# Substitutions in a minibinder against Hypp8517

The target is the Hypp8517 protein of *Branchiostoma lanceolatum*.

Target sequence: MTEPGRPTPPGGFTDPANYHITDFRQVEALFSCVKLKGEVEKLIYDGKTFQIYHPISYQSQVVNGKNYKSLVYVVGARSAIGAYVEMTAYYSLDPTMMPVLLNAEWLGEALTQRTEK

Starting binder sequence: MSEEDREALRHKLEKFGSLLEEFEEINRALRRALASLAGDDDDDDRRERDELRRILERSREYTKSLKSMYEDLKRKAEE

Backbone model:
Amino acid sequence: MTEPGRPTPPGGFTDPANYHITDFRQVEALFSCVKLKGEVEKLIYDGKTFQIYHPISYQSQVVNGKNYKSLVYVVGARSAIGAYVEMTAYYSLDPTMMPVLLNAEWLGEALTQRTEK
Amino acid sequence: MSEEDREALRHKLEKFGSLLEEFEEINRALRRALASLAGDDDDDDRRERDELRRILERSREYTKSLKSMYEDLKRKAEE
């Protein structure tokens, strides 16, 4: 049973997909991740700069537009080894609007903690 | 094509151009990071180099694919 005018029933995010740049949805996801690097740095890295900020995979959710949740490999001044960040961005139906950062969080180091020497 | 379609295409082209510029910077950063780890014998440094190499290969694939799609889009814009 569906109500008139109701948005698509809320689904979770899709399963994670690697970026394979073969269609424009993947470009939207990539753009929403890469163009918000500075906003992610402000939110979870005290405004410092990630030396490496590289998209790995994404999930999408249909809203009025799209939400893209991206897994990002980062390397920064705080850590000698890479880590993963998860960030979520809203991508508007209006093509002139920039993506909006909704959330970002630190997931942990890409490798197990360094062995003590 | 309609004027609205042309405008949408121009916005897409701008986004692709911006992305390509970002990936040029990302690739430079990855190569610099790899160079800084060259010659280190620590097992952790070797693992980090291997991870950075895998990320750089992926980044090069993204860049290549983005360039290909961008060129196709430019051709469509000129037809």

Every structure and outcome here reflects a prediction of the interface, not a laboratory measurement.

## Trial 1: Leu30Phe, Ser59Gly

What happens when Leu30Phe enlarges a side chain on the binder's helix 1 and Ser59Gly removes one on helix 2?

Result: The design ranks far worse than the start. Binder Leu30 rests against target Ile52, while phenylalanine also reaches His54 and Tyr73. Gly59 nearly loses serine's contact with target His54. The ring may crowd this surface, or glycine may destabilize its helix.

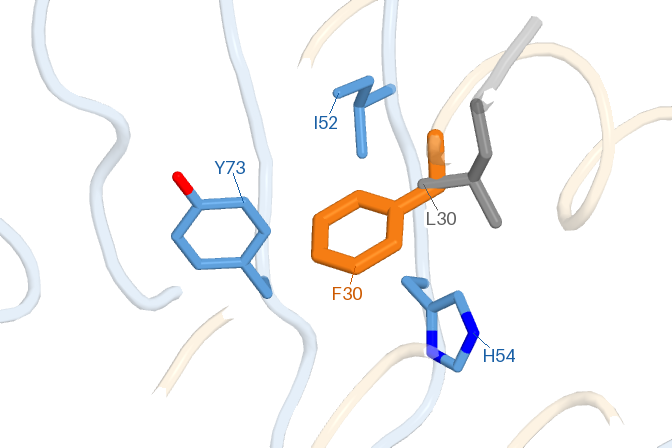
Leu30Phe beside target Ile52, His54 and Tyr73, with the old side chain gray, the new one orange and target residues blue. Only one of the repeated predictions is pictured each time, with dashes for its possible hydrogen bonds; the text follows the consensus of the predictions, so the two can differ.

## Trial 2: Leu19Tyr, Ala33Leu, Leu73Thr

How does the start respond to Leu19Tyr and Ala33Leu on helix 1, with Leu73Thr on helix 2?

Result: It ranks far worse, and the binder cannot be placed reliably. Binder Ala33 and Leu73 originally make little contact, whereas Leu19 nestles against target Leu30, Phe31 and Val34. Tyrosine may be too large and polar for that hydrophobic patch.

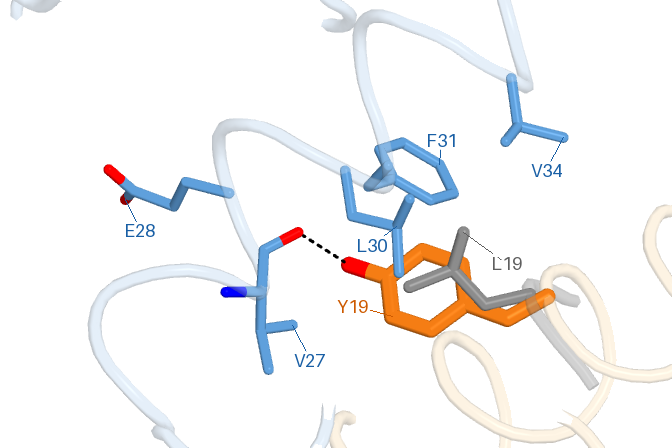
Leu19Tyr near target Leu30, Phe31 and Val34.

## Trial 3: Phe16Tyr, Leu19Met, Glu22Pro

What do Phe16Tyr, Leu19Met and Glu22Pro do together on helix 1?

Result: They are computed to be strongly unfavorable. Each loses a target partner: Phe24 for position 16, Val34 for position 19, and the salt-bridged Lys35 for position 22. Proline, lacking a backbone hydrogen bond donor, may also distort the helix.

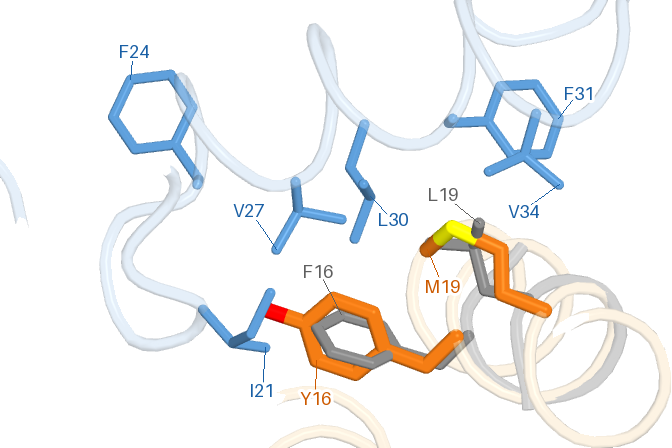
Leu19Met and Phe16Tyr near target Phe24, Val27, Leu30, Phe31 and Val34.

## Trial 4: Ser18Glu, Leu73Trp

How does adding charge with Ser18Glu on helix 1 and bulk with Leu73Trp on helix 2 turn out?

Result: The pair ranks worse. Glu18 replaces serine's hydrogen bond to target Lys35 with a salt bridge, and Trp73 newly reaches target Phe24. However, binder Glu22, Phe23 and Leu66 all lose packing, which may outweigh those gains.

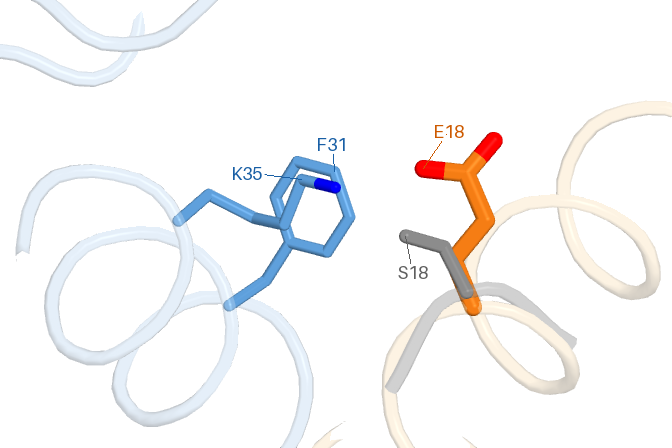
Ser18Glu beside target Phe31 and Lys35.

## Trial 5: Leu19Trp, Glu48Ile

What follows from Leu19Trp on helix 1 and Glu48Ile on helix 2?

Result: The design ranks far worse, with no dependable binding arrangement. Tryptophan plausibly overfills leucine's place against the target helix. Isoleucine also cannot reproduce Glu48's hydrogen bonds to target Tyr73 and the Gly82 backbone, so either substitution could contribute.

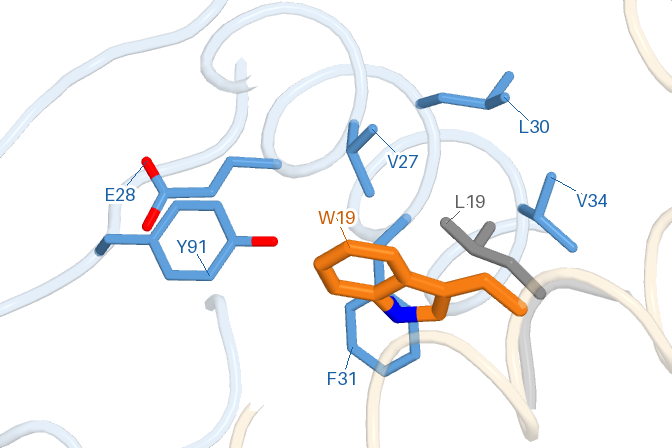
Leu19Trp near target Leu30, Phe31, Val34 and Tyr91.

## Trial 6: Lys15Glu, Glu51Asp, Met69Val

Lys15Glu reverses a charge on helix 1, while Glu51Asp and Met69Val shorten side chains on helix 2. What is the effect?

Result: The combination is computed to be unfavorable. Glu15 retains target Phe31 and Tyr91 but loses the hydrogen bond to Pro95. Asp51 lets go of target Tyr73 and Tyr84. Where Met69 spans target Ile21, Thr22, Asp23 and Val27, valine keeps only Thr22. Reach seems to matter on helix 2.

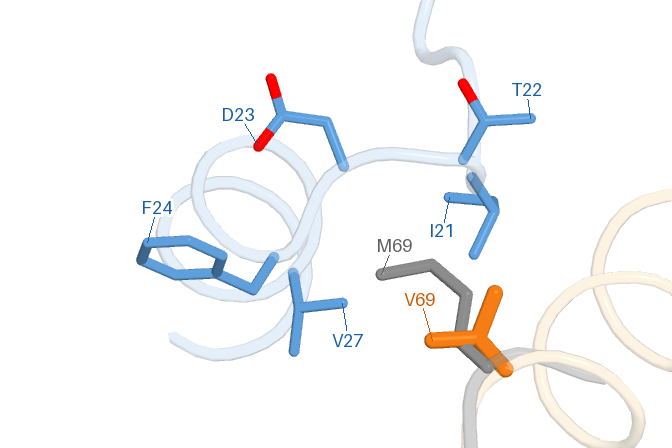
Met69Val near target Ile21, Thr22, Asp23 and Val27.

## Trial 7: Lys12Met, Ser18Asn

How do Lys12Met and Ser18Asn, both on helix 1, compare with the start?

Result: They rank worse. Met12 settles against target Phe24, which lysine only grazes. Asn18 loses serine's hydrogen bond to target Lys35, and binder Glu22 loses its salt bridge there too, perhaps costing more than methionine supplies.

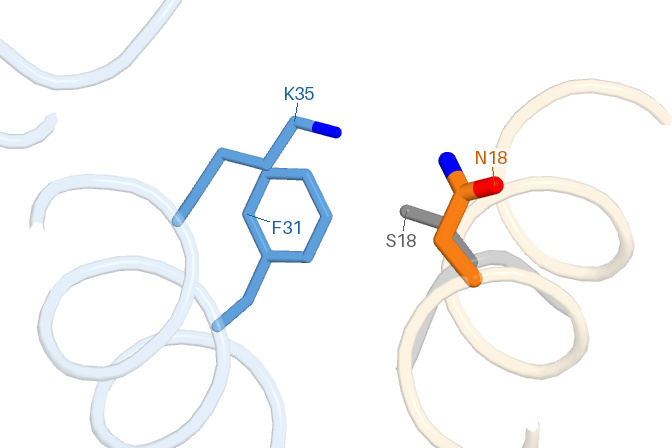
Ser18Asn beside target Phe31 and Lys35.

## Trial 8: Lys15Val, Glu22Tyr

What happens when Lys15Val and Glu22Tyr remove opposite charges from helix 1?

Result: The design ranks better, and both substitutions carry forward. Val15 stays against target Phe31 without lysine's hydrogen bonds. Tyr22 keeps target Val34 and trades the Lys35 salt bridge for packing against Lys37 and a hydrogen bond to the Tyr53 backbone. Binder Phe23 and Ile26 also gain contact with target His54. Tyrosine's reach from target helix to strand may explain the gain, though valine could contribute.

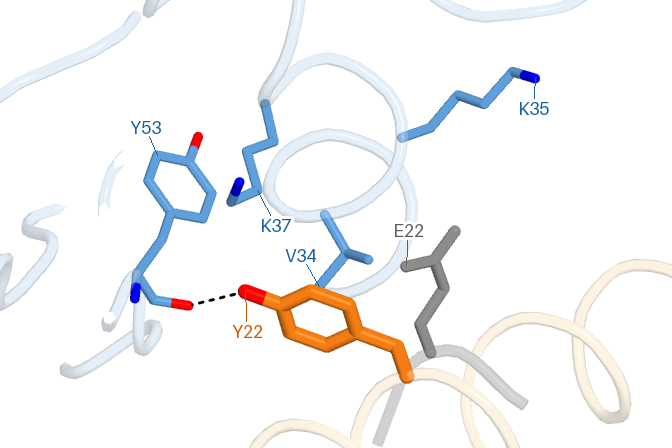
Glu22Tyr among target Val34, Lys35, Lys37 and Tyr53.

## Trial 9: Leu19Ile, Ala29Val, Asp44Glu

How does the best design so far take Leu19Ile and Ala29Val on helix 1, plus Asp44Glu on helix 2?

Result: These are computed to be unfavorable. Val29 firms up a faint contact with target Ile52, and Glu44 remains peripheral. Ile19 keeps target Leu30 and Phe31 but loses Val34, suggesting that shape matters here as well as hydrophobicity.

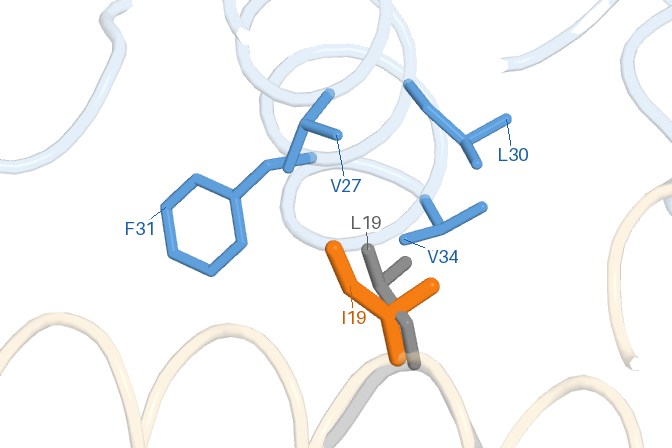
Leu19Ile near target Val27, Leu30, Phe31 and Val34.

## Trial 10: Ala29Thr, Ala33Arg, Asp42Gly

What comes of Ala29Thr and Ala33Arg on helix 1, with Asp42Gly in the loop?

Result: This ranks better and becomes the best design so far, keeping all three. Ala33 only brushes target Ile52, but the longer arginine lies against target Val75 and hydrogen bonds to the Ser79 backbone. Thr29 stays marginal and Gly42 has no lasting contact. Arg33 is therefore the likeliest contributor, although it is not tested alone.

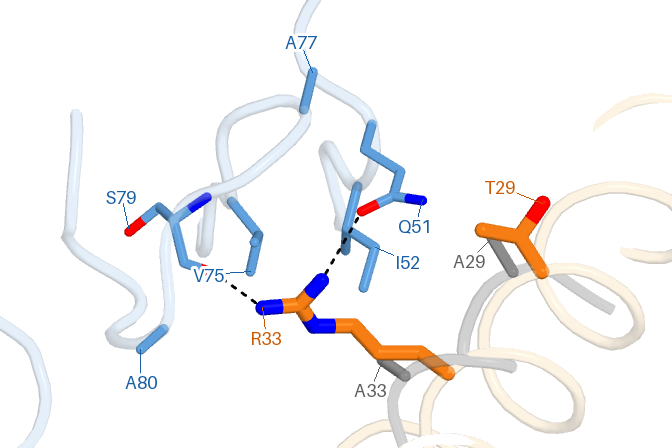
Ala33Arg and Ala29Thr near target Gln51, Ile52, Val75 and Ser79.

## Trial 11: Phe23Leu, Leu30His, Glu48Tyr

Where do Phe23Leu and Leu30His on helix 1, with Glu48Tyr on helix 2, leave the design?

Result: It ranks worse, and the binder shifts. Tyr48 gains packing with target Ile52, Val75 and Arg78, but His30 loosens from target Ile52. Leu23 loses phenylalanine's contacts with target Leu30, Val34, His54 and Pro55, and binder Tyr22 loses its hydrogen bond. The Phe23 ring may help hold the binder in place.

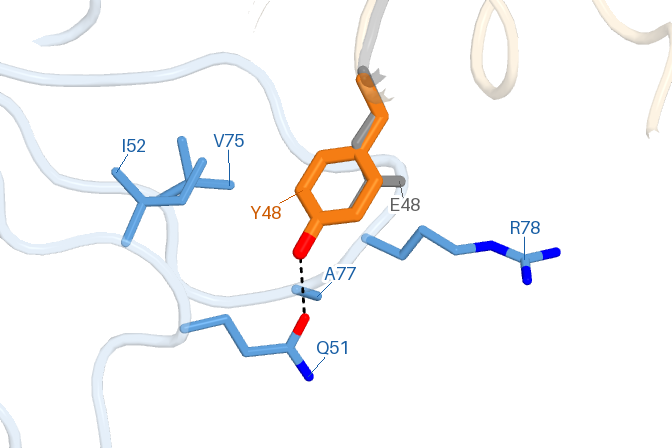
Glu48Tyr near target Ile52, Val75 and Arg78, with the old binder laid onto the new pose.

## Trial 12: Tyr22Met, Glu48Leu, Glu61Leu

What do the nonpolar replacements Tyr22Met on helix 1 and Glu48Leu and Glu61Leu on helix 2 do?

Result: The ranking is about the same, and none is kept. Met22 meets target Phe31 and Val34 but gives up Lys37 and Tyr53. Leu48 engages target Val75 and Ala80 where glutamate makes little contact, possibly compensating. Position 61 stays off the interface.

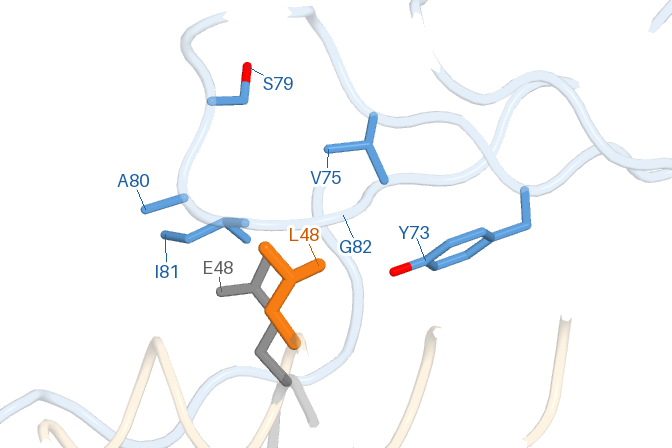
Glu48Leu near target Tyr73, Val75, Ala80 and Ile81.

## Trial 13: Arg33Met, Arg58Glu, Tyr62Ile

How does Arg33Met on helix 1 fare alongside Arg58Glu and Tyr62Ile on helix 2?

Result: The set is computed to be unfavorable. Positions 33, 58 and 62 lose hydrogen bonds to the target backbone at Ser79, Ile56 and Pro55, respectively. Met33 adds hydrophobic contact, but Ile62 keeps only target Tyr19, losing Ile21, Leu30 and His54. Both the missing donors and the missing ring may matter.

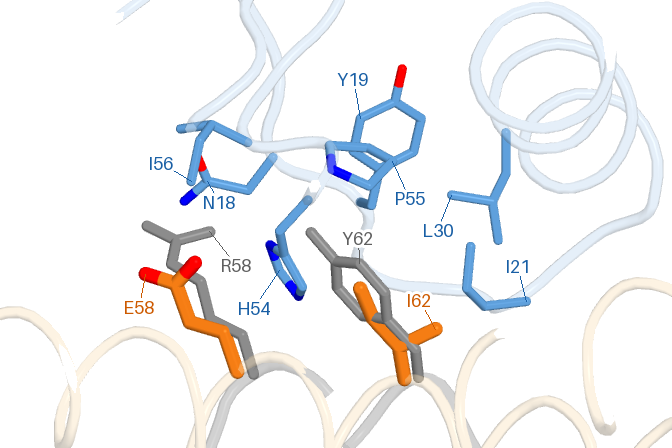
Tyr62Ile and Arg58Glu near target Tyr19, His54, Pro55 and Ile56.

## Trial 14: His11Gln, Glu48Thr

What is the effect of His11Gln on helix 1 and Glu48Thr on helix 2?

Result: The pair is computed to be roughly neutral and is not kept. Gln11 loses histidine's contact with target Thr96, while Thr48, like glutamate, only skims target Ala80 and Leu111. Both positions appear peripheral in this design.

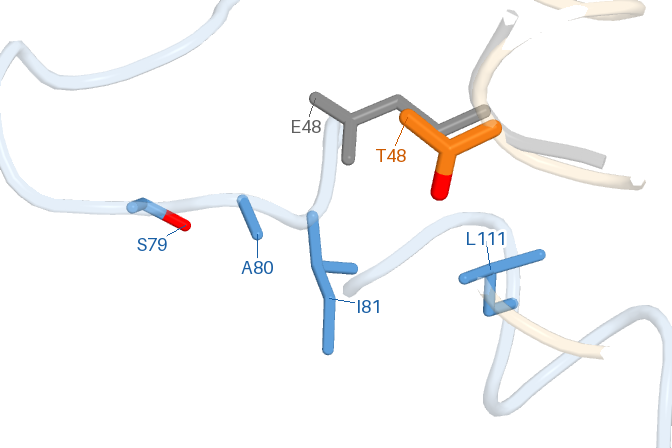
Glu48Thr near target Ser79, Ala80, Ile81 and Leu111.

## Trial 15: Leu19Phe, Tyr22Asp, Leu52Met

How do Leu19Phe and Tyr22Asp on helix 1 combine with Leu52Met on helix 2?

Result: They rank far worse. Asp22 forms a salt bridge with target Lys35 but abandons Lys37 and Tyr53, and binder Arg58 detaches from target Ile56. Phe19 and Met52 keep their predecessors' partners, so their own contacts do not explain the drop. Losing tyrosine, or crowding at position 19, may be responsible.

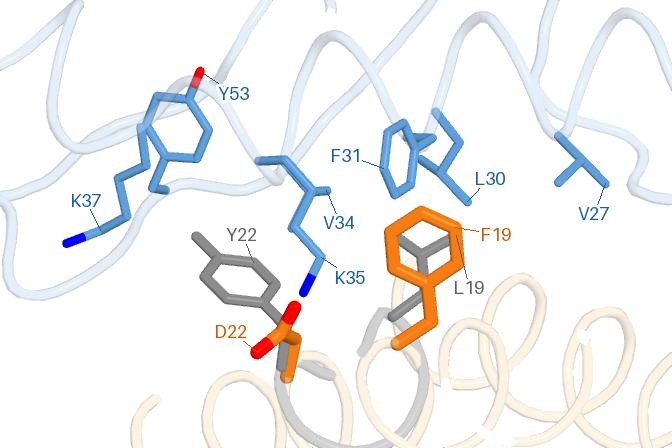
Leu19Phe and Tyr22Asp near target Phe31, Val34, Lys35, Lys37 and Tyr53.

## Trial 16: Phe16Lys, Phe23Gln, Met69Ile

What happens with Phe16Lys and Phe23Gln on helix 1 and Met69Ile on helix 2?

Result: The change is computed to be strongly unfavorable, leaving the binder's placement uncertain. Beforehand, Phe16 and Met69 both cover target Phe24 and Val27, while Phe23 spans the target's helix and strand. Polar replacements for the rings probably suit these largely hydrophobic surfaces poorly, and isoleucine may lack methionine's reach.

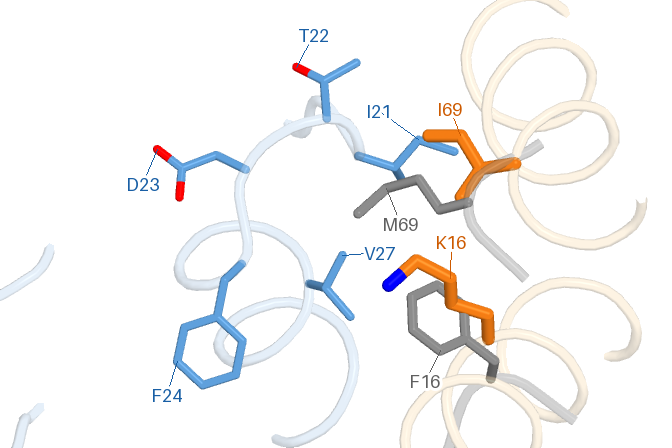
Met69Ile and Phe16Lys near target Ile21, Asp23, Phe24 and Val27.

## Trial 17: Tyr22His, Arg54Lys, Glu61Arg

How does the design respond to Tyr22His on helix 1, with Arg54Lys and Glu61Arg on helix 2?

Result: It ranks about level, so the best design so far stands. His22 preserves the packing with target Val34 and Lys37 and the hydrogen bond to the Tyr53 backbone, suggesting that another polar ring can serve. Binder positions 54 and 61 make no lasting contact before or after.

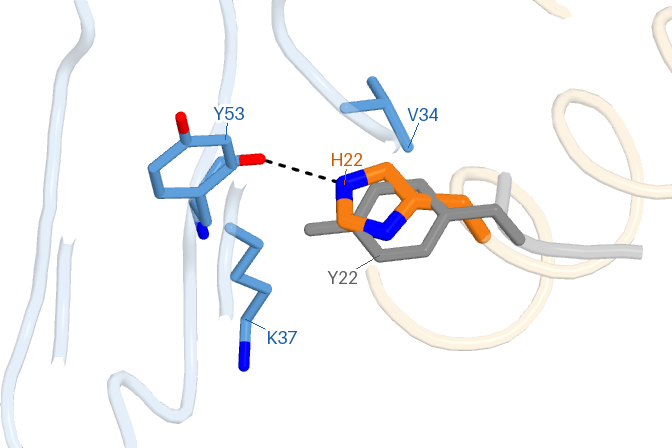
Tyr22His beside target Val34, Lys37 and Tyr53.

## What this target wants from a binder

The overall best design comes from trial 10 and carries Lys15Val, Glu22Tyr, Ala29Thr, Ala33Arg and Asp42Gly. It ranks far better than the start, and its interface is predicted with confidence.

Final binder sequence: MSEEDREALRHKLEVFGSLLEYFEEINRTLRRRLASLAGDDGDDDRRERDELRRILERSREYTKSLKSMYEDLKRKAEE

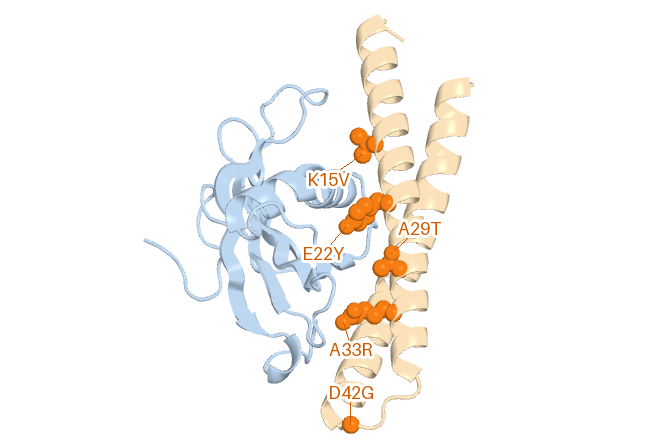
The final complex, with the target pale blue, the binder pale orange and side chains that differ from the start as orange spheres.

Because substitutions come in groups, preferences at single positions are inferences. On binder helix 1, the predictions favor a hydrophobic face of Val15, Phe16, Leu19 and Phe23 against target Phe24, Val27, Leu30, Phe31 and Val34. They also favor side chains that both pack and hydrogen bond to the target backbone: tyrosine or histidine at 22, arginine at 33 and 58, and tyrosine at 62. The longer Glu51 and Met69 appear preferable to shorter replacements, while positions 11, 48, 54 and 61 tolerate some variation.

The predictions argue against replacing binder Leu19, since every design with tyrosine, methionine, tryptophan, isoleucine or phenylalanine there ranks worse or far worse. They also disfavor polar residues on the hydrophobic face, proline or glycine within the contacting helices, and trading the ring at position 22 for a salt bridge to target Lys35.